The target is a DUF177 domain-containing protein from Oceanirhabdus.

Target sequence: MLFNLSKLCNKSIMKLSVNEKIDLNKINAFDEEIIFNSPVDFKGTFVNKDEYIEFNGEVSCNLKLICSKCLETFDETFEVKIDEKFSRSEQEECFELPSNCEIDLGRIIEENIVSYLPIQRRCSESCKGLCPICGMNLNLHICDCNPIVEEEEEKLDPRFTKLQDFFNKN

Starting minibinder sequence: NKEKLIKKKAKELFHAQLAMEIIKKKLIALAKSKMNKKEKKKEKKYLKRLLYKVEKRYKKTEKIFLELLK

In silico complex, binder last:
Amino acid sequence: MLFNLSKLCNKSIMKLSVNEKIDLNKINAFDEEIIFNSPVDFKGTFVNKDEYIEFNGEVSCNLKLICSKCLETFDETFEVKIDEKFSRSEQEECFELPSNCEIDLGRIIEENIVSYLPIQRRCSESCKGLCPICGMNLNLHICDCNPIVEEEEEKLDPRFTKLQDFFNKN
Amino acid sequence: NKEKLIKKKAKELFHAQLAMEIIKKKLIALAKSKMNKKEKKKEKKYLKRLLYKVEKRYKKTEKIFLELLK
């Protein structure tokens, strides 16, 4: 969705508020296609800061996800804060502000959702996952395999050794 | 309570670390890919913006996490 910032660029206004429902259908998070269950709610304010245009706001979205432990599909709502800068100079932290002052809201929303989503997602905190022996979904069935269930250690920065121990006690 | 918040921040740091590793691997793979020069530049800018956002969130969360451990 293209959005025009010309009035901010020429300083006719210094602030521009947005409150839009945007239909994105889907996004690609690295190698995973993620589907939206509904249009996203996108709101916030663009402000001219002379050197750049600043946007502060949020997006609310409902996503269809796959649980990393049991592989079942589940839905989850996310509220993602968006703090972005638009500049004509090339900087890694900024979106490009094109000469026609038109920006792609869909791209801004996608990048912020993709950067926010956890890599490993669980349908619930109590998800039992799959049986390591027979592969059965332990949330739906009780299998006779009765394996020794140990949580895999999450790889942590070495500075967080106490937390690594905490996960092992689970 | 404090312990629940510590666990939450630790999980956020772990997921941010995984994301940074994936993005860095994708930047390396992009450099070796057969994509044309224009497409490589576009994808590189995208991955670098993602990396910047994740690294910024990691640093902010790390500061909060370390303060909670004091």

All structures and binding changes described here were computed, reflecting how a predictive model judged each variant's interface, and none was measured.

## Step 1: Positions 14, 49 and 57

Carrying Phe14Leu, Arg49Gln and Arg57Asp, the binder was predicted to be greatly impaired in binding relative to the starting design, which remained the current lead. The variant had no reliable pose. Originally, Phe14 on the first helix lay against target Glu154, Lys155 and Leu156. On the second, Arg49 formed a salt bridge with target Glu111, and Arg57 hydrogen-bonded to the backbone of target Ser115. Losing both arginines plausibly hurt on this acidic target.

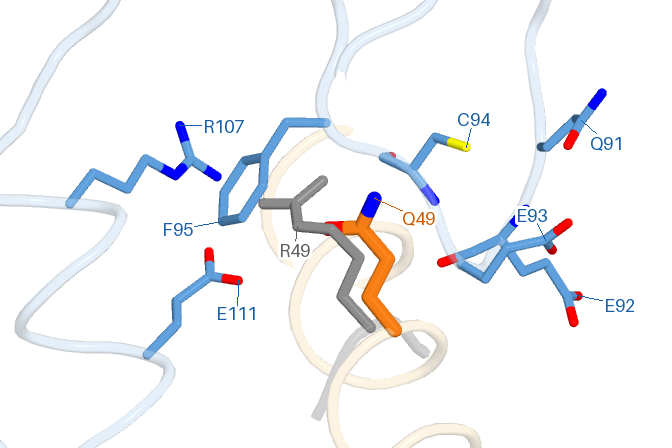
Arg49Gln overlaid on the earlier pose near target Glu92, Phe95, Arg107 and Glu111, with the old side chain gray, the new one orange and target residues blue. Here and below, any dashes link polar atoms that lie close in one sampled model; the discussion ignores those that don't recur across predictions.

## Step 2: Positions 22, 52 and 54

The Ile22Val, Tyr52Ser and Val54Ser variant was predicted to bind less strongly than the current lead and was set aside. Ile22 had spanned target Phe30 and Ile119, whereas the shorter valine reached only Phe30. Ser54 scarcely met target Ser115, against which valine had rested. Ser52 replaced packing on target Glu93 with a hydrogen bond, apparently too little to offset the thinner packing.

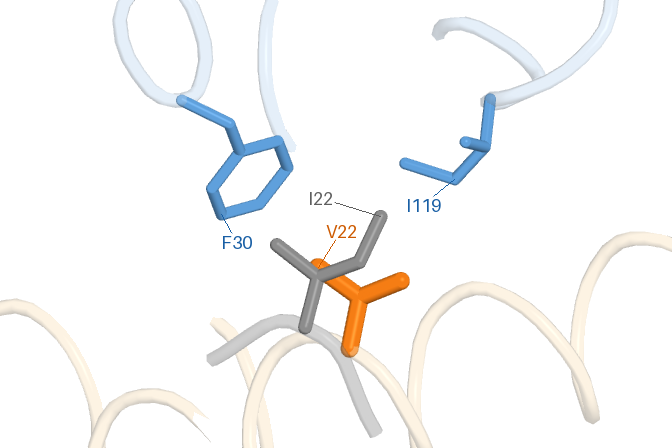
Ile22Val beside target Phe30 and Ile119.

## Step 3: Positions 23, 50 and 53

Applied to the current lead, Ile23Val, Leu50Arg and Lys53Glu strongly disfavored predicted binding and were dropped. No dependable pose emerged. Ile23 and Leu50 had both touched target Phe30, with Leu50 also meeting Glu111 and Val114, a largely nonpolar setting for an arginine. Lys53 had paired with target Glu84 and Glu111, so reversing its charge probably turned attraction into repulsion.

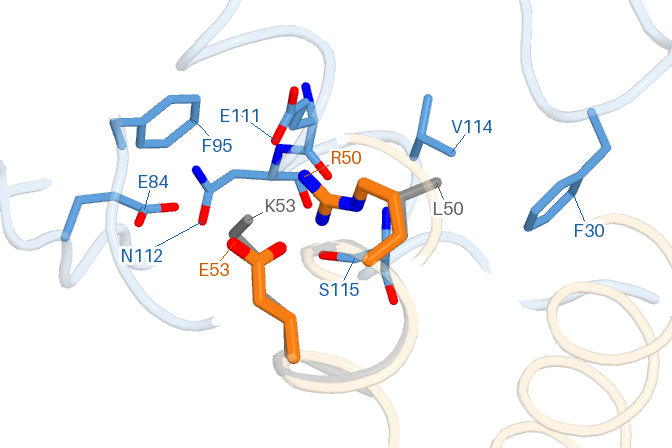
Leu50Arg and Lys53Glu overlaid on the earlier pose near target Phe30, Glu84, Glu111 and Val114.

## Step 4: Positions 14, 26 and 50

With Phe14Trp, Lys26Ala and Leu50His, the binder was expected to attach far less firmly, so the current lead stood. The model could not place it with confidence. Alanine could not keep Lys26's salt bridge to target Asp31, and a polar histidine may have fitted poorly where Leu50 met target Phe30 and Val114. The effect of enlarging Phe14 could not be separated from these.

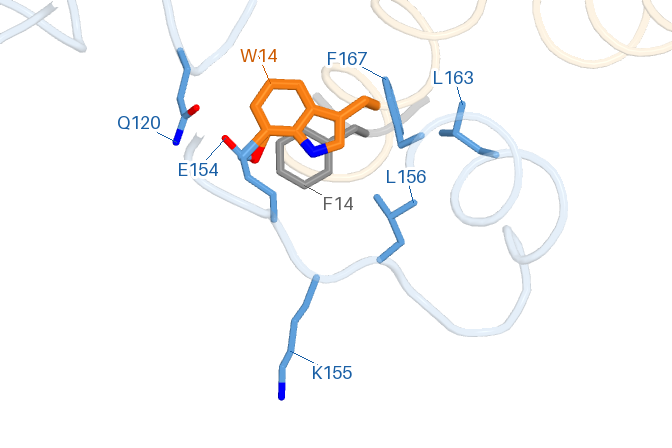
Phe14Trp near target Glu154, Lys155 and Leu156.

## Step 5: Positions 11, 18 and 49

Carrying Lys11Asn, Leu18Lys and Arg49Lys, the binder was much poorer in predicted binding than the current lead and was discarded. Asn11 lost the salt bridge to target Glu125. Leu18 had packed against target Ile119 and Gln120, but lysine only grazed Ile119, suggesting that this spot preferred a nonpolar group. Lys49 paired with target Glu84 and Glu111, although binder Lys45 lost its bridge to Glu90. Keeping the charge at position 49 did not preserve the result.

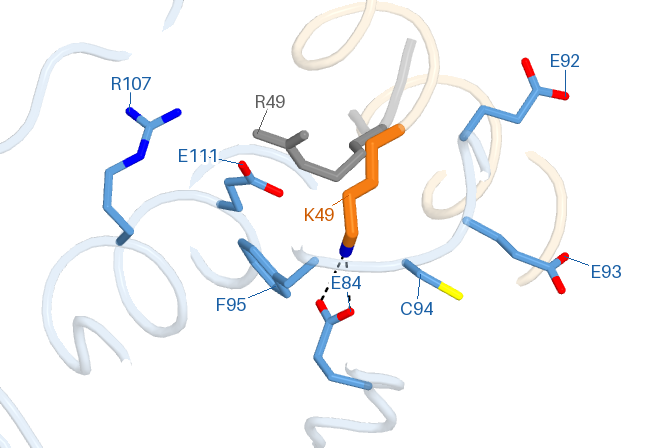
Arg49Lys among target Glu84, Cys94, Phe95 and Glu111.

## Step 6: Positions 45, 49 and 57

The Lys45His, Arg49Tyr and Arg57Gln variant bound far less strongly than the current lead in the prediction and was not kept. Its placement was uncertain. All three substitutions removed positive charge from the second helix, where Lys45 had paired with target Glu90, Arg49 with Glu111, and Arg57 with the Ser115 backbone. Largely uncharged replacements probably complemented this surface poorly.

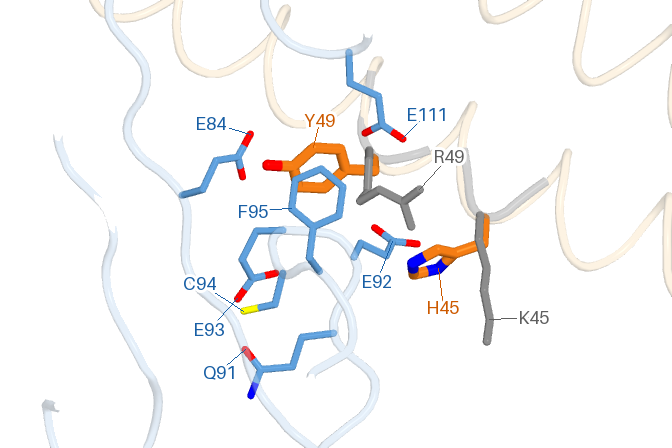
Arg49Tyr and Lys45His overlaid on the earlier pose near target Glu84, Glu92, Phe95 and Glu111.

## Step 7: Positions 7, 18 and 65

Together, Lys7Arg, Leu18Ile and Phe65Tyr disfavored computed binding, leaving the current lead in place. Arg7 lacked lysine's contact with target Phe166, and Ile18 kept target Ile119 but lost Gln120. Isoleucine branches closer to the backbone than leucine, so shape may have mattered here as well as hydrophobicity. Neither residue at position 65 touched the target consistently.

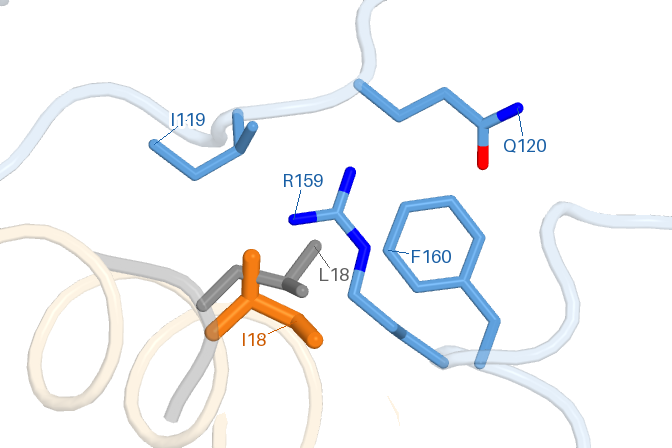
Leu18Ile beside target Ile119 and Gln120.

## Step 8: Positions 22, 48 and 57

Given Ile22Met, Lys48Ser and Arg57Ala, the binder was predicted to attach much less firmly, and the substitutions were dropped. Met22 still met target Phe30 and Ile119. However, Ser48 gave up the salt bridge to target Glu92, and Ala57 lost the hydrogen bond to the Ser115 backbone. Binder Lys45 also let go of Glu90. New bonds from binder Arg49 to target Glu84 and the backbone of Glu92 and Cys94 apparently could not compensate.

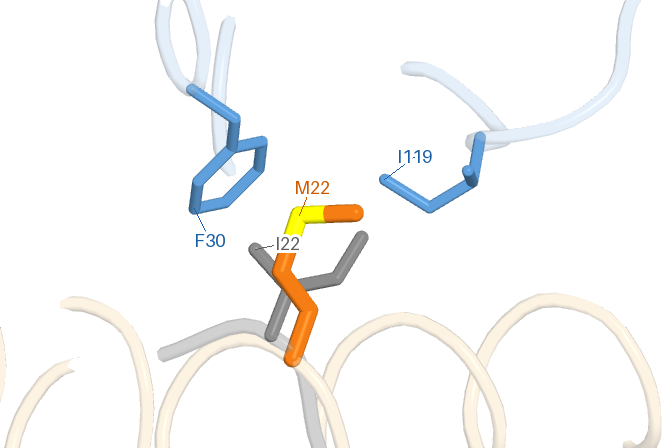
Ile22Met beside target Phe30 and Ile119.

## Step 9: Positions 50, 52 and 66

Carrying Leu50Met, Tyr52Trp and Leu66Met, the binder was severely impaired in modelled binding, and the current lead was retained. Met50 kept target Glu111 and Val114 but exchanged Phe30 for Ser115. Trp52 rested on target Glu93 as tyrosine had, Met66 picked up target Lys162, and binder Lys48 lost its packing against Glu92. These modest shifts did not explain so large a drop.

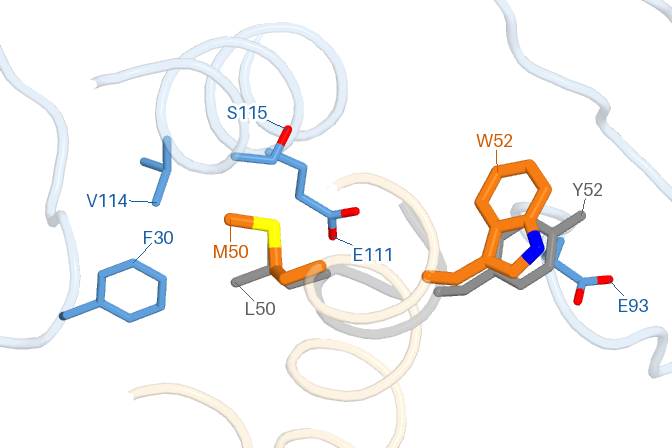
Leu50Met and Tyr52Trp with target Phe30, Glu93, Glu111, Val114 and Ser115.

## Step 10: Positions 22, 26 and 48

The Ile22Leu, Lys26Pro and Lys48Arg variant was predicted to bind much more weakly than the current lead and was set aside. Leu22 and Arg48 preserved their predecessors' contacts, but Pro26 lost both target Phe30 and Asp31, and binder Lys45 parted from target Glu90. Proline lacks the backbone hydrogen that a helix needs, making it the likeliest cause, though it was not tested alone.

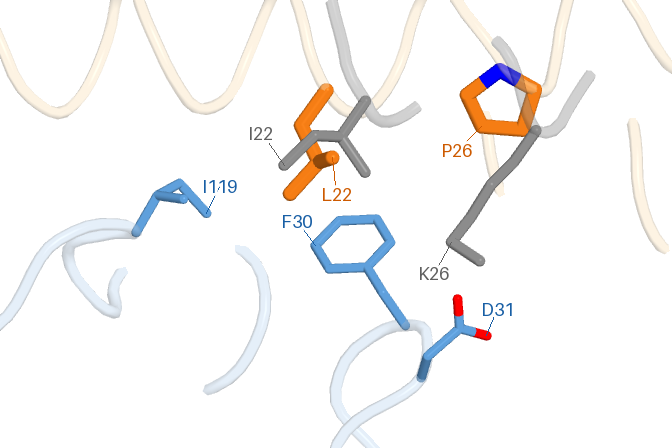
Ile22Leu and Lys26Pro near target Phe30, Asp31 and Ile119.

## Step 11: Positions 10, 42 and 54

Applied to the current lead, Ala10Phe, Lys42Gln and Val54Ser disfavored predicted binding and were not adopted. Ala10 had only brushed target Leu163. Phe10 reached target Leu156, but binder Phe14 lost that same partner, suggesting an exchange with little gain. Position 42 had no stable contact either way. Ser54 left target Ser115 and, as in step 2, binder Lys53 lost its packing against Asn112.

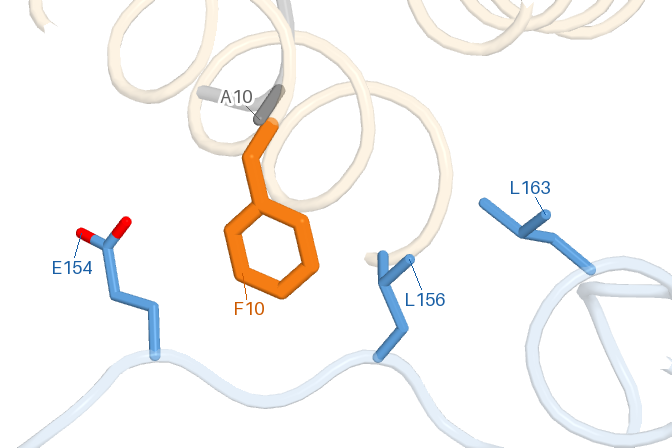
Ala10Phe near target Glu154, Leu156 and Leu163.

## Step 12: Positions 15, 25 and 26

With His15Asp, Lys25Asp and Lys26Tyr, the binder was expected to attach more firmly, and this variant became the current lead. His15 had simply lain against target Pro118 and Gln120. Asp15 packed against Pro118 and Ile119 and hydrogen-bonded to the backbone of Ile119 and Gln120, a role suited to a carboxylate, which readily accepts bonds from backbone amides. Tyr26 stayed against target Phe30 and replaced the salt bridge to Asp31 with a hydrogen bond. Position 25 remained out of steady contact. The new backbone bonds were a plausible, though not isolated, source of the gain.

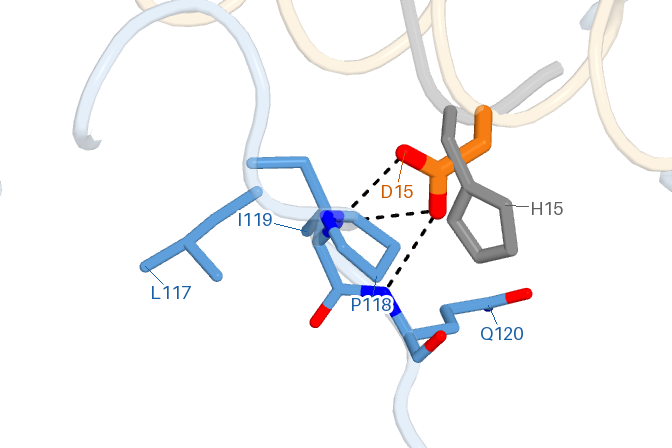
His15Asp beside target Leu117, Pro118, Ile119 and Gln120.

## Step 13: Positions 11, 26 and 62

Carrying Lys11Asn, Tyr26Met and Glu62Trp, the binder was essentially unchanged in predicted binding, so the current lead stayed. Asn11 nearly lost target Glu154 but removed a positive charge from beside target Arg122. Met26 kept target Phe30 without bonding to Asp31, while Trp62 added packing against target Leu163. Either gains and losses cancelled, or the Asp31 hydrogen bond contributed little.

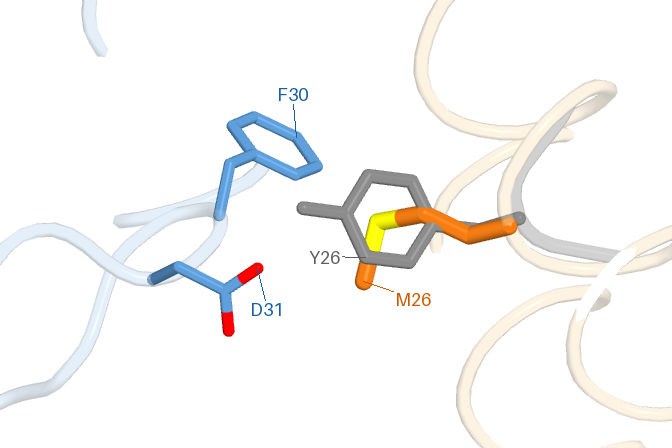
Tyr26Met beside target Phe30 and Asp31.

## Step 14: Positions 14, 15 and 49

The Phe14Ile, Asp15Phe and Arg49Met variant was predicted to bind far less strongly than the current lead and was discarded. It had no trustworthy pose. Phe14 had been resting on target Leu156 and Phe160, and its replacement was still nonpolar. The other changes were more drastic: phenylalanine could not reproduce Asp15's bonds to the target backbone, nor methionine Arg49's salt bridge to target Glu111.

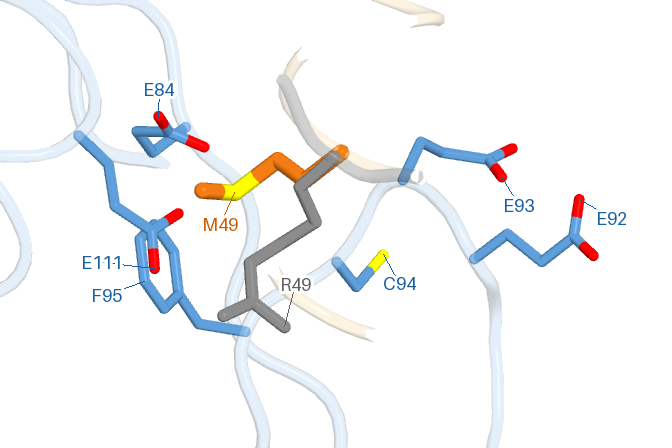
Arg49Met overlaid on the earlier pose near target Glu93, Phe95 and Glu111.

## Step 15: Positions 14, 42 and 52

Together, Phe14Ala, Lys42Ala and Tyr52Ser were roughly neutral for computed binding and were not carried forward. Ala14 lost target Leu156 and Phe160, while position 42 still had no lasting partner. Ser52 kept its packing against target Glu93 and added a hydrogen bond, and binder Lys56 gained a salt bridge to the same glutamate. Tolerance of alanine suggested that the losses in steps 1, 4 and 14 owed more to the accompanying substitutions than to removing Phe14.

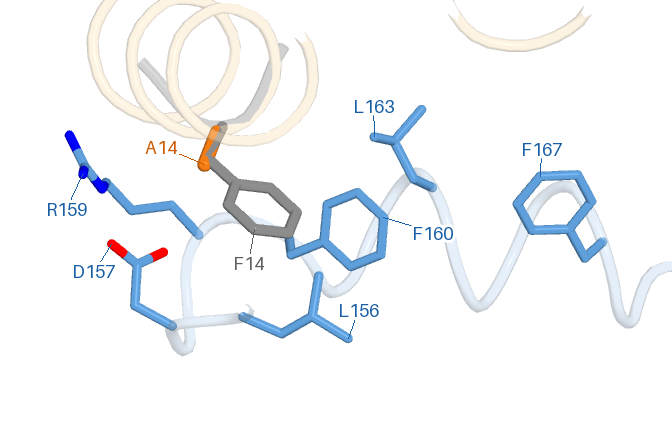
Phe14Ala near target Leu156, Phe160 and Leu163.

## Step 16: Positions 19, 41 and 46

Given Ala19Trp, Lys41Tyr and Tyr46Ile, the binder was predicted to attach far less firmly, and the current lead was kept. Ala19 had touched only target Ile119. Trp19 also reached Phe30, Val114 and the Leu117 backbone, but the binder shifted, perhaps to accommodate the large ring. Tyr41 reduced a salt bridge with target Glu90 to a hydrogen bond, and Ile46 nearly lost target Glu111. Extra contacts at one position did not ensure a better overall fit.

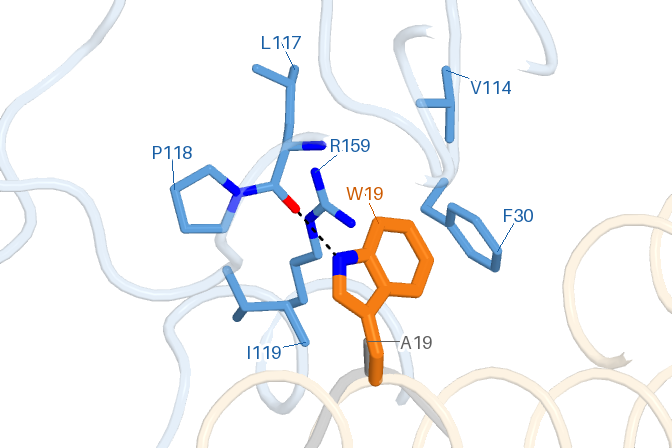
Ala19Trp near target Phe30, Val114, Leu117 and Ile119, with the old binder overlaid on the new pose.

## Step 17: Positions 19, 46 and 52

Carrying Ala19His, Tyr46Arg and Tyr52Arg, the binder was improved in predicted binding and became the current lead. His19 kept target Ile119, added Phe30 and Ser115, and hydrogen-bonded to the Val114 backbone, apparently filling the space better than the bulkier tryptophan. Arg46 rested on target Glu111 as tyrosine had, while Arg52 added salt bridges to target Glu92 and Glu93. The gain came although binder Leu50 lost Phe30 and Lys53 lost Asn112, and it could not be assigned to any single substitution.

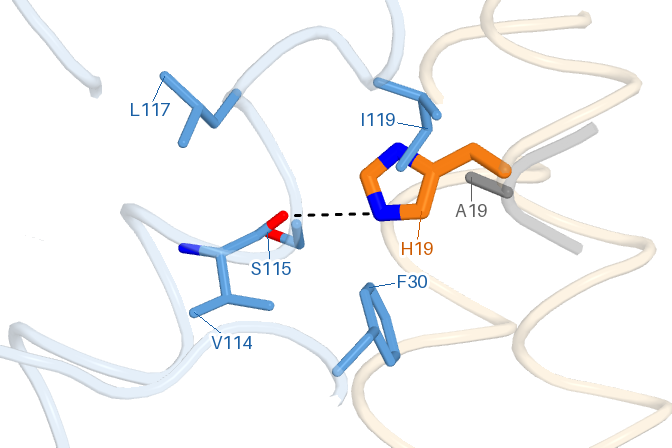
Ala19His among target Phe30, Val114, Ser115 and Ile119.

## The resulting design

The best design came from step 17 and combined His15Asp, Ala19His, Lys25Asp, Lys26Tyr, Tyr46Arg and Tyr52Arg. Its interface was modelled with confidence, and it was predicted to bind better than the starting design.

Final sequence: NKEKLIKKKAKELFDAQLHMEIIKDYLIALAKSKMNKKEKKKEKKRLKRLLRKVEKRYKKTEKIFLELLK

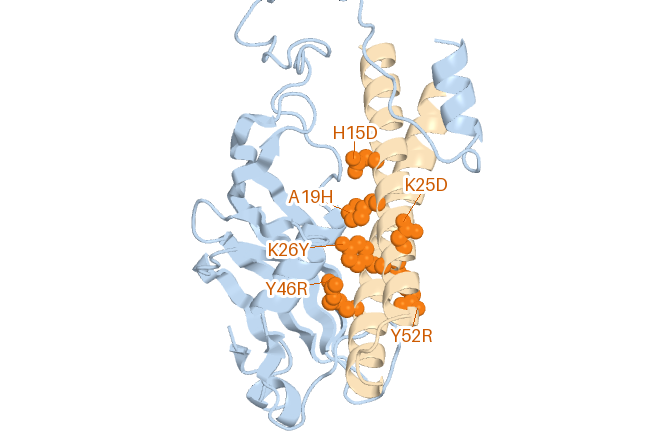
The final complex, with the target pale blue, the binder pale orange and side chains differing from the start as orange spheres.

## What this target wants

Because substitutions always came in groups, each preference is an inference. On the binder's first helix, the predictions favored nonpolar packing around target Phe30 and Ile119 by Leu18, Ile22 and Ile23, with tyrosine or methionine at position 26. Beside these, they favored modestly sized side chains that bond to the target backbone: Asp15 to Ile119 and Gln120, and His19 to Val114. Phe14 appeared replaceable.

On the second helix, they favored positive residues facing target glutamates: Lys41 and Lys45 at Glu90, Arg49 at Glu111, Arg52 at Glu92 and Glu93, and Lys53 at Glu84. Leu50, Val54 and Arg57 completed the fit around target Val114 and Ser115. Every variant replacing Arg49, Leu50 or Arg57 fared far worse in the model.

The predictions argued against removing or reversing those charges, putting polar or charged residues at positions 18, 50 and 54, placing proline within a helix, and adding as much bulk as tryptophan at position 19.